Researcher: The target is phospholipase C 4 from Mycobacterium, possibly just one domain of it: MWEKTALIVSYDENGGFFDHVVPATAPAGTPGEYVTVPDIDQVPGSGGIRGPIGLGFRVPCFVISPYSRGPQMVHDTFDHTSQLRLLETRFGVPVPNLTAWRRSVTGDMTSTFNFAVPPNSSWPNLDYPGLHALSTVPQCVPNAALGTINRGIPYRVPDPQIMPTQETTPTRGIPSGPC

The starting design is a 68-residue minibinder: GLIILLIPLPDDPDDDDPIEPVAVMIIIHYDYDKGELRILIIIVTRRRHRNGGNVRDEYEMSTIYYRL

Here is the predicted structure of the unmutated complex.
């Protein structure tokens, strides 16, 4: 049955991590997309502010299927509700309480699949000599007593701030050098 | 926590079960402030109606919530 299956695994939260994409937020006054709790000043982390819910920062997500074999770039935006929308699209079951705004700014994850080509059920070759070496990569230690990989070096916001750009030809590898 | 979704992409028209689960979504969240493990399970159930040679499918989404 693998050839007819999708397995989707994601984290339930960003964990304080974000990428270069600014999460969308609904226009002011959008019903159901703004915080309405009565005691906002007693909500930890709110700062006493009733703001938009928005899409939130990046979370990791895997789409594992014979129909999702790439390489392809998918530019659609998904959030946690996108998995529910996939169920809605696949089976025709309604997903309640999704605002029109949220439906307009997110996809239903169908774009992560390619049904126009035969599915590839073959097991991918994961025999990379470096995979085991990743578990042995030392912590970057030019200041190990001080915890140097973002663990003791103060971050300074650049001045001027410059928005990063997406790589056009990405290079991936094990980090090297002093850190 | 994790969100795990297992979904069959093509339907199985040869399955004769009148009621069966067809998709499962499991949401596992640990609430550190309260020390609670919360598990939400979302199940899509197919109800298949056969009337002679005709087959009609109805799908329903249901939820099960655990707090441990």
């Amino acid at each position: 049955m693998w050839e007819k299956t999708a397995l989707i695994v994601s984290y339930d939260e960003n964990g304080g991590f974000f990428d270069h994409v600014v999460p969308a937020t609904a226009p002011a006054g959008t019903p159901g997309e703004y915080v309405t709790v009565p005691d906002i000043d007693q909500v930890p982390g709110s700062g006493g502010i009733r703001g938009p819910i928005g899409l939130g920062f990046r979370v990791p997500c895997f789409v594992i299927s014979p129909y999702s074999r790439g390489p392809q770039m998918v530019h659609d935006t998904f959030d946690h509700t996108s998995q529910l929308r996939l169920l809605e699209t696949r089976f025709g079951v309604p997903v309640p309480n999704l605002t029109a705004w949220r439906r307009s700014v997110t996809g239903d994850m169908t774009s992560t699949f390619n049904f126009a080509v035969p599915p590839n059920s073959s097991w991918p070759n994961l025999d990379y000599p470096g995979l085991h070496a990743l578990s042995t990569v030392p912590q970057c230690v030019p200041n190990a007593a001080l915890g140097t990989i973002n663990r003791g070096i103060p971050y300074r916001v650049p001045d001027p701030q410059i928005m990063p750009t997406q790589e056009t030809t990405p290079t991936r590898g094990i980090p090297s050098g002093p850190c | 926590g994790l969100i795990i979704l297992l979904i069959p992409l093509p339907d199985d028209p040869d399955d004769d079960d009148p009621i069966e689960p067809v998709a499962v979504m499991i949401i596992i969240h640990y609430d550190y402030d309260k020390g609670e493990l919360r598990i939400l399970i979302i199940i899509v159930t197919r109800r298949r109606h056969r009337n002679g040679g005709n087959v009609r499918d109805e799908y329903e989404m249901s939820t099960i919530y655990y707090r441990l």

Where does it sit?

Modeller: Its first strand pairs with the target's strand from Thr5 to Tyr11, and its sheet covers a helical surface including the target's Leu87, Arg90 and Phe91. Every structure and change in binding here is computed, not measured. Each variant is compared with the parent, the best design so far.

Researcher: The binder's Ile28, in its second strand, only grazes the target's Asp12. Does p.Ile28Glu hurt binding?

Modeller: No, predicted binding is essentially unchanged, and the parent stays. Glu28 is just as peripheral, which probably limits its effect, although the binder's Ile7 loses contact with the target's Leu87.

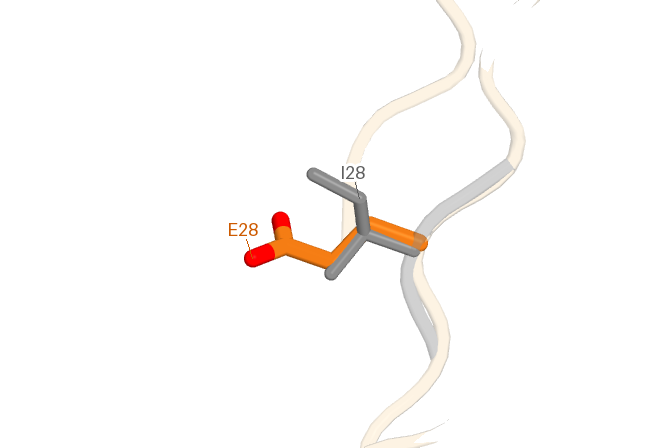
The site of p.Ile28Glu, with no target residue near enough to draw; close-ups show the old side chain gray, the new one orange and target residues blue. Only one of the repeated predictions is pictured each time, with dashes for its possible hydrogen bonds; only those that persist from model to model count as bonds in the text.

Researcher: In the binder's first strand, Ile3 makes a backbone hydrogen bond with the target's Ser10 and rests against its Asp12 and His80. Does p.Ile3Phe do anything to binding?

Modeller: Yes, it is predicted to weaken it, and no reliable pose emerges. Phenylalanine may fit less well here than isoleucine, whose branched side chain favors a strand.

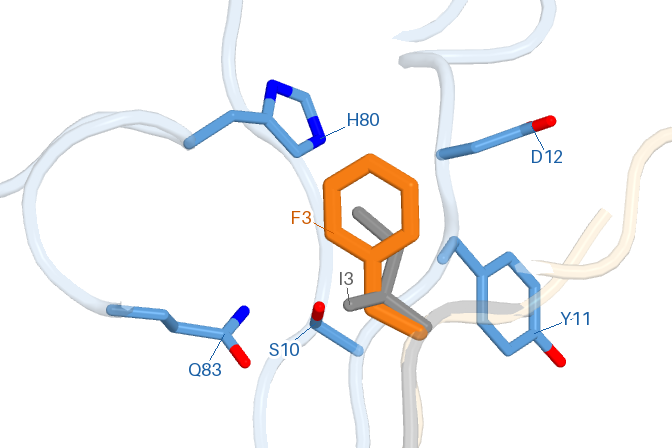
The p.Ile3Phe mutation with the target's Ser10, Tyr11, Asp12, His80 and Gln83.

Researcher: Next along, Ile4 only brushes the target's Leu7 and Ile8. Is p.Ile4Pro expected to keep, gain or lose binding?

Modeller: Likely to lose it, with the binder's placement left uncertain. Proline has no backbone NH and bends strands, so it could disrupt the sheet even where the side chain contributes little contact.

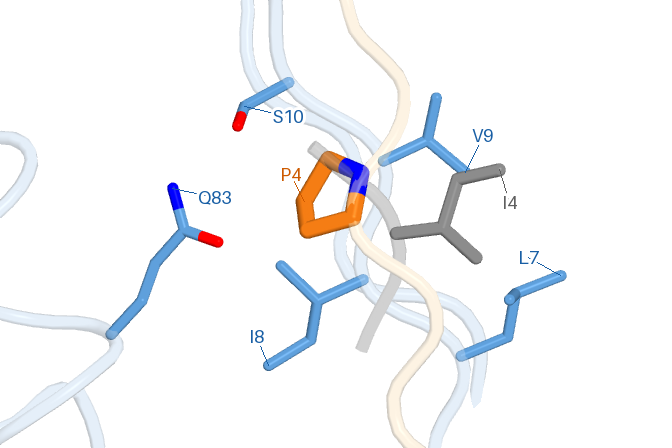
The p.Ile4Pro mutation with the target's Leu7, Ile8, Val9, Ser10 and Gln83.

Researcher: The binder's Gly1 hydrogen-bonds through its backbone to the target's Asp12. Is the interaction likely to be reinforced by p.Gly1Arg?

Modeller: No, likely undermined, and there is no trustworthy pose. Arginine might seem suited to the target's acidic Asp12 and Glu13, but those backbone bonds may need glycine's small size and flexibility.

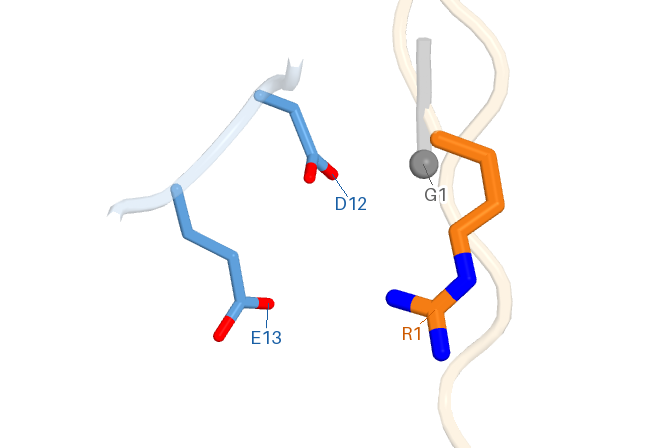
The p.Gly1Arg mutation with the target's Asp12 and Glu13.

Researcher: In the loop after the first strand, the binder's Leu9 nestles against the target's Thr5, Ala6, Tyr67, Phe113 and Phe115, with backbone hydrogen bonds to Lys4 and Arg90. Does p.Leu9Tyr hurt binding?

Modeller: No, the prediction is about the same, and the parent stays. Yet Tyr9 merely skims the target's Met1 and Lys4, and the binder's Leu2, Leu6 and Ile7 each lose some packing. The contacts don't explain why this is tolerated.

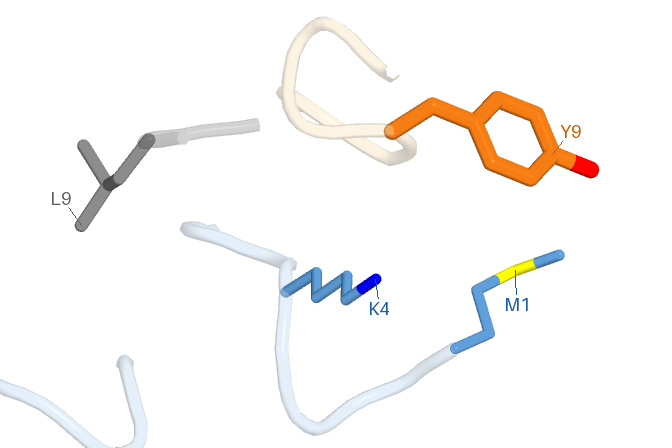
The p.Leu9Tyr mutation, with the old binder laid onto the new pose, beside the target's Met1 and Lys4.

Researcher: Back to the binder's Ile3, beside the target's Ser10, Asp12 and His80. Does p.Ile3His affect binding at all?

Modeller: Yes, modelled binding weakens, and the pose is doubtful. Histidine could offer Asp12 a hydrogen bond, but like phenylalanine it puts a flat ring where a branched aliphatic group seems to fit.

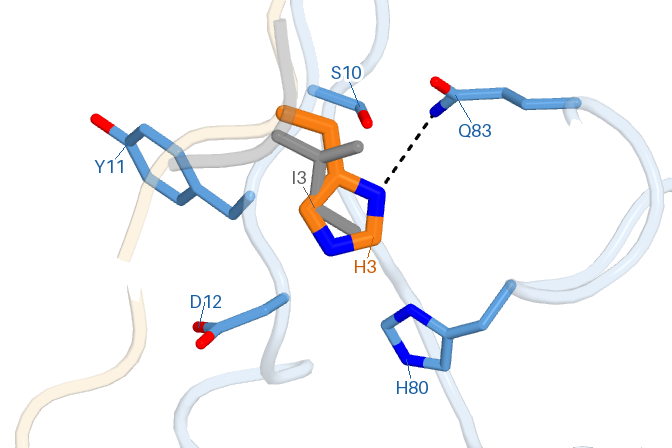
The p.Ile3His mutation with the target's Ser10, Tyr11, Asp12, His80 and Gln83.

Researcher: Tyr59, in the binder's fourth strand, lies against the target's Phe91. Should p.Tyr59Glu keep, gain or lose binding?

Modeller: It is expected to lose binding, and no dependable pose is found. The likely cost is trading aromatic packing for a charge beside a hydrophobic surface.

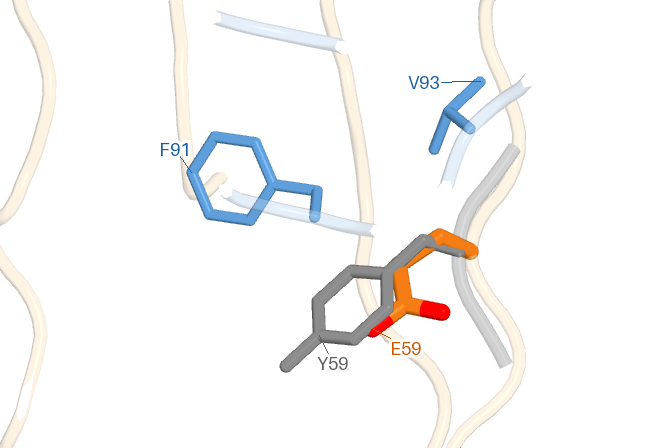
The p.Tyr59Glu mutation with the target's Phe91 and Val93.

Researcher: His29, in the binder's second strand, hydrogen-bonds to the target's Asp12. Is p.His29Asp likely to reinforce the interaction?

Modeller: No, it likely undermines it, leaving the binding mode unclear. Aspartate normally cannot donate a hydrogen bond, and would probably repel Asp12.

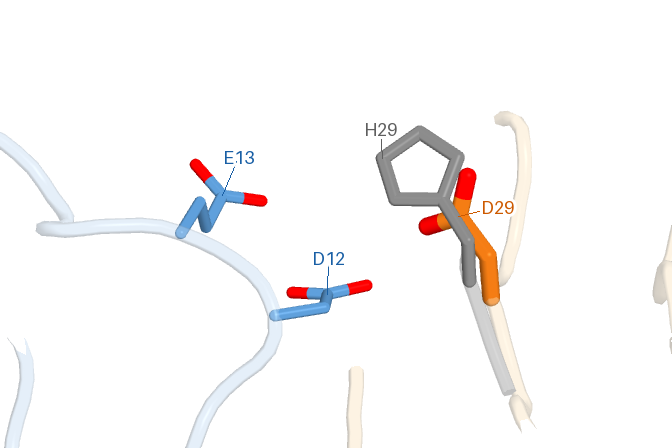
The p.His29Asp mutation with the target's Asp12 and Glu13.

Researcher: Take the binder's Ile4 again, in light contact with the target's Leu7 and Ile8. Does p.Ile4Arg hurt binding?

Modeller: Yes, it is predicted to, and the binder has no convincing placement. Arginine keeps the backbone NH, so proline's missing donor cannot explain both results. Isoleucine's hydrophobicity and strand preference may help hold this strand in shape.

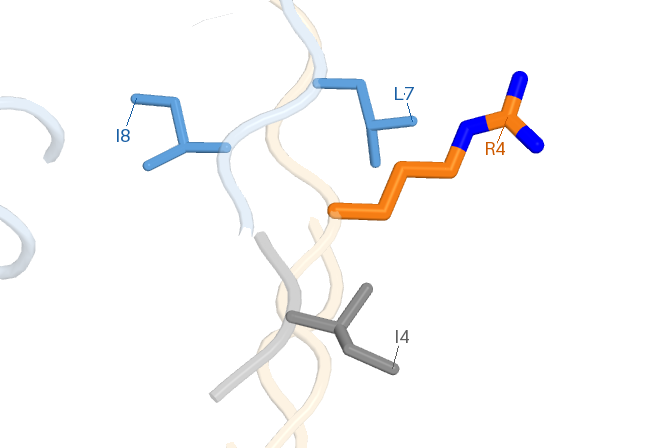
The p.Ile4Arg variant laid onto the earlier design's pose, with the target's Leu7 and Ile8.

Researcher: The binder's Ile3 packs against the target's His80 and acidic Asp12. Does p.Ile3Lys do anything to binding?

Modeller: Yes, computed binding is weaker, again without a credible pose. Any attraction to Asp12 seems insufficient. Together with phenylalanine and histidine, this suggests a preference for a compact, branched, nonpolar side chain.

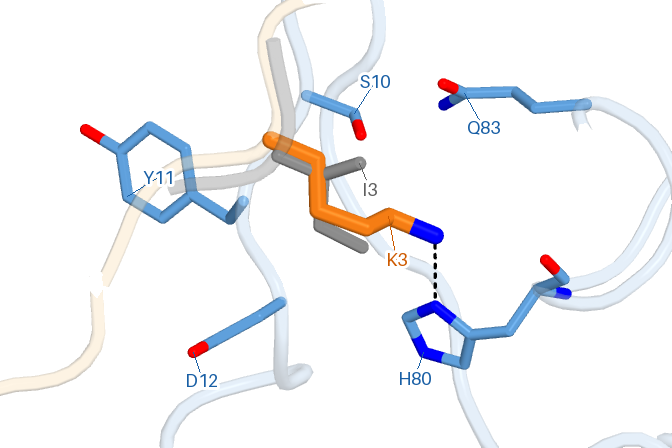
The p.Ile3Lys mutation with the target's Ser10, Tyr11, Asp12, His80 and Gln83.

Researcher: The binder's Pro10, in the loop after the first strand, touches the target's Lys4. Is p.Pro10Val expected to keep, gain or lose binding?

Modeller: Likely to gain, by a large margin, and it becomes the parent. Val10 keeps the Lys4 contact, reaches the target's Tyr67 and makes a backbone hydrogen bond to its Arg90. The binder's Leu5 also meets the target's Gln83. Removing proline's ring probably lets the loop settle closer while valine supplies nonpolar packing.

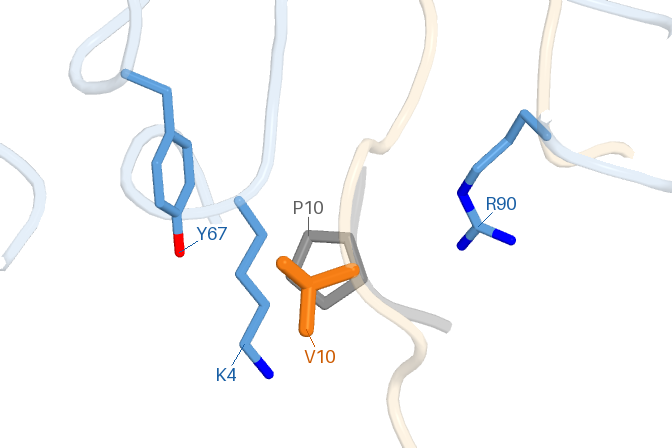
The p.Pro10Val mutation with the target's Lys4, Tyr67 and Arg90.

Researcher: In the first strand, the binder's Ile7 pairs its backbone with the target's Ala6 and packs against Ala6, Leu86, Leu87, Arg90 and Phe91. Is p.Ile7Leu likely to reinforce the interaction?

Modeller: No, likely left as is, so the parent stands. Leu7 keeps all of this except the Leu87 contact. This largely hydrophobic patch appears to accept either shape.

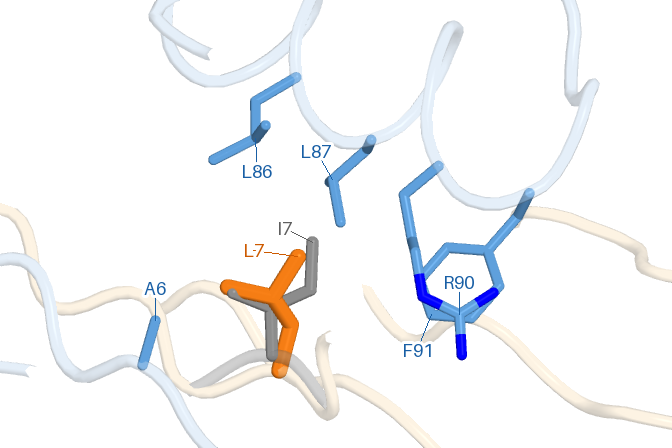
The p.Ile7Leu mutation with the target's Ala6, Leu86, Leu87, Arg90 and Phe91.

Researcher: With Val10 in place, the binder's Ile28 still only grazes the target's Asp12. Does p.Ile28Glu hurt binding in this parent?

Modeller: No, it is predicted to help, and this becomes the parent, carrying Val10 and Glu28. Glu28 hardly meets Asp12 either, so the contacts offer no explanation. The same mutation is neutral in the starting design, so its effect may depend on the background.

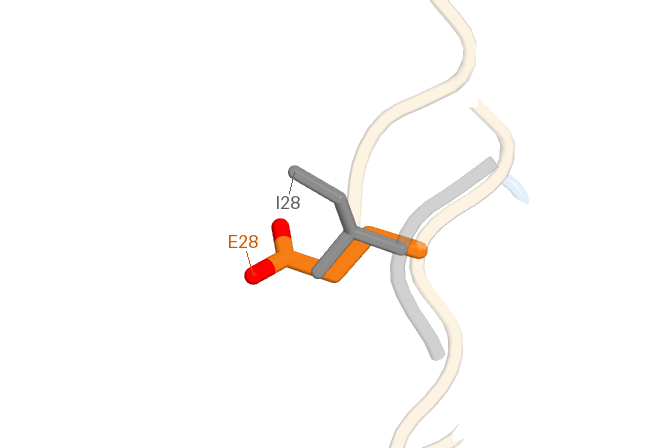
The site of p.Ile28Glu, with no target residue near enough to draw.

Researcher: Glu60, in the binder's fourth strand, just brushes the target's Val93. Does p.Glu60Ile change binding at all?

Modeller: Not really, it is neutral in the predictions and is not kept. Ile60 makes equally faint contact, while the binder's Met61 loses its packing with the target's Leu87. Added hydrophobicity probably achieves little with so little to touch.

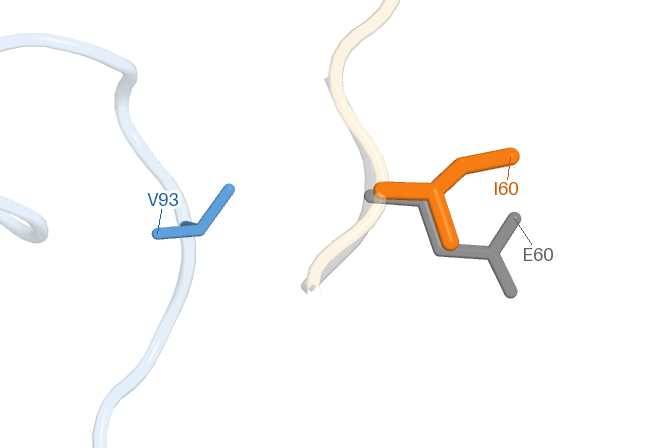
The p.Glu60Ile mutation with the target's Val93.

Researcher: The binder's His29 still hydrogen-bonds to the target's Asp12. In this parent, should p.His29Asp keep, gain or lose binding?

Modeller: Likely to lose it. This time there is a pose to inspect: the hydrogen bond is gone and Asp29 sits close to Asp12, supporting charge repulsion as a reason in both backgrounds.

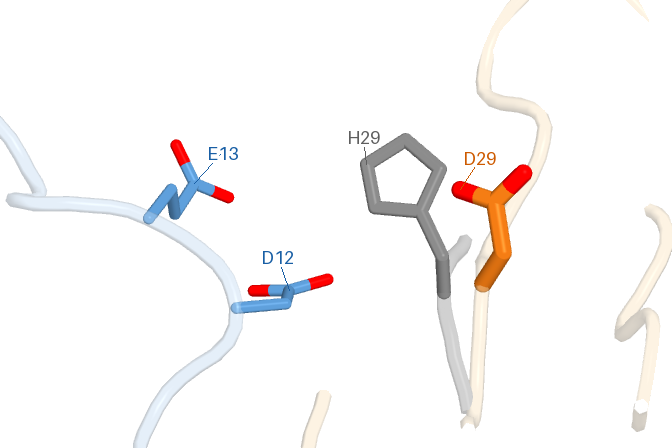
The p.His29Asp mutation with the target's Asp12 and Glu13.

Researcher: Pro8 ends the binder's first strand, lying against the target's Phe91 with a backbone hydrogen bond to its Arg90. Is the interaction likely to be reinforced by p.Pro8Glu?

Modeller: Yes, likely reinforced, and Glu8 joins Val10 and Glu28 in the parent. It gives up Phe91 but keeps the hydrogen bond and forms a salt bridge with Arg90, which the binder's Asp11 relinquishes. Val10 gains backbone pairing with the target's Lys4 and packing with its Phe115, and the binder's own Asp12 reaches Lys4. Meanwhile, the binder's Leu5 loses the target's Gln83 and Leu87. Both the charge and a freer backbone may contribute.

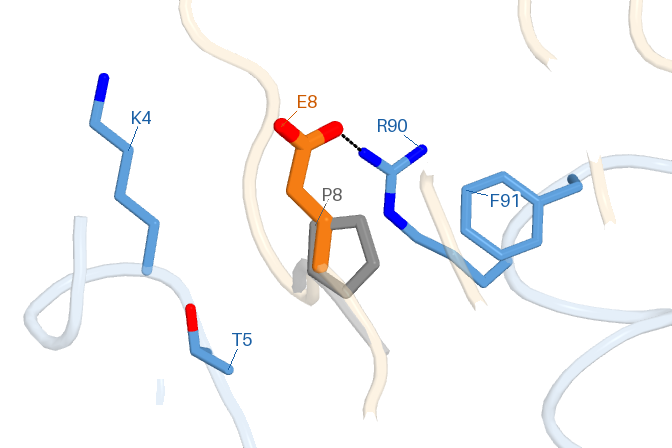
The p.Pro8Glu mutation with the target's Lys4, Thr5, Arg90 and Phe91.

Researcher: The binder's Tyr59 still rests on the target's Phe91. Does p.Tyr59Phe hurt binding?

Modeller: No, modelled binding is essentially unchanged, and the parent stays. Phe59 keeps that contact, though the binder's Asp12 stops packing against the target's Lys4. Set beside the glutamate variant, this suggests the ring matters and the hydroxyl is dispensable.

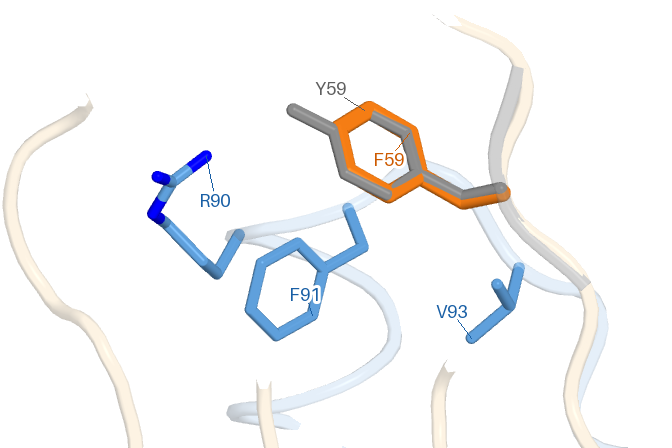
The p.Tyr59Phe mutation with the target's Arg90, Phe91 and Val93.

Researcher: Glu20, in the binder's second strand, has no lasting contact with the target. Does p.Glu20Lys do anything to binding?

Modeller: Not really, it is predicted to be neutral and is not kept. Lys20 finds no stable partner on the target either, which probably explains why reversing the charge matters so little.

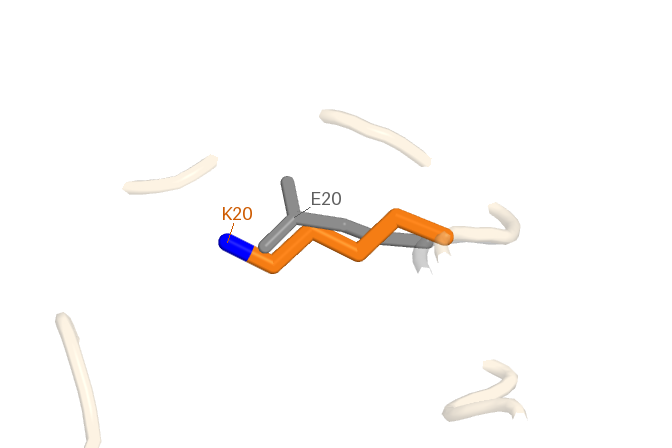
The site of p.Glu20Lys, with no target residue near enough to draw.

Researcher: Which design is best overall?

Modeller: The one carrying p.Pro8Glu/p.Pro10Val/p.Ile28Glu, which is predicted to bind far better than the start and has a confidently modelled interface: GLIILLIELVDDPDDDDPIEPVAVMIIEHYDYDKGELRILIIIVTRRRHRNGGNVRDEYEMSTIYYRL

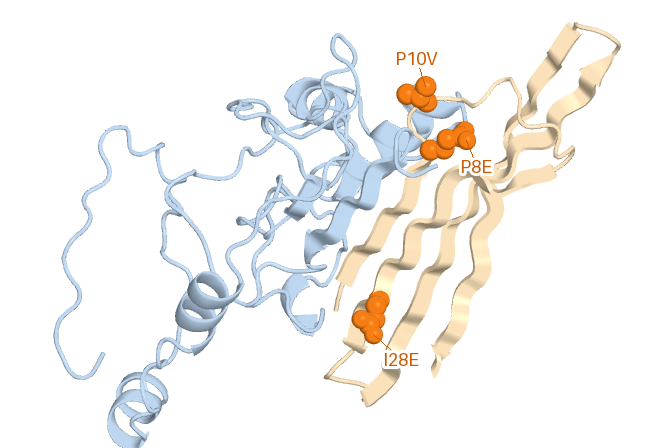
The whole final complex, with the target pale blue, the binder pale orange and side chains that differ from the start as orange spheres.

Researcher: What does this target want from a binder?

Modeller: The predictions favor a strand pairing along the target's Lys4 to Asp12, with glycine at binder position 1, isoleucine at 3 and 4, and isoleucine or leucine at 7. Where that strand ends, they favor replacing the prolines: glutamate at 8 for the target's Arg90, and valine at 10 against its Lys4, Tyr67 and Phe115. The binder's Leu9 packs extensively nearby, although tyrosine is tolerated.

Elsewhere, they favor an aromatic ring at 59 over the target's Phe91 and histidine at 29 for its Asp12. Glutamate at 28 is favored once Val10 is present, for unclear reasons, while the changes at 20 and 60 make little difference. They argue against arginine at 1, rings or lysine at 3, proline or arginine at 4, and an acid at 29 or 59.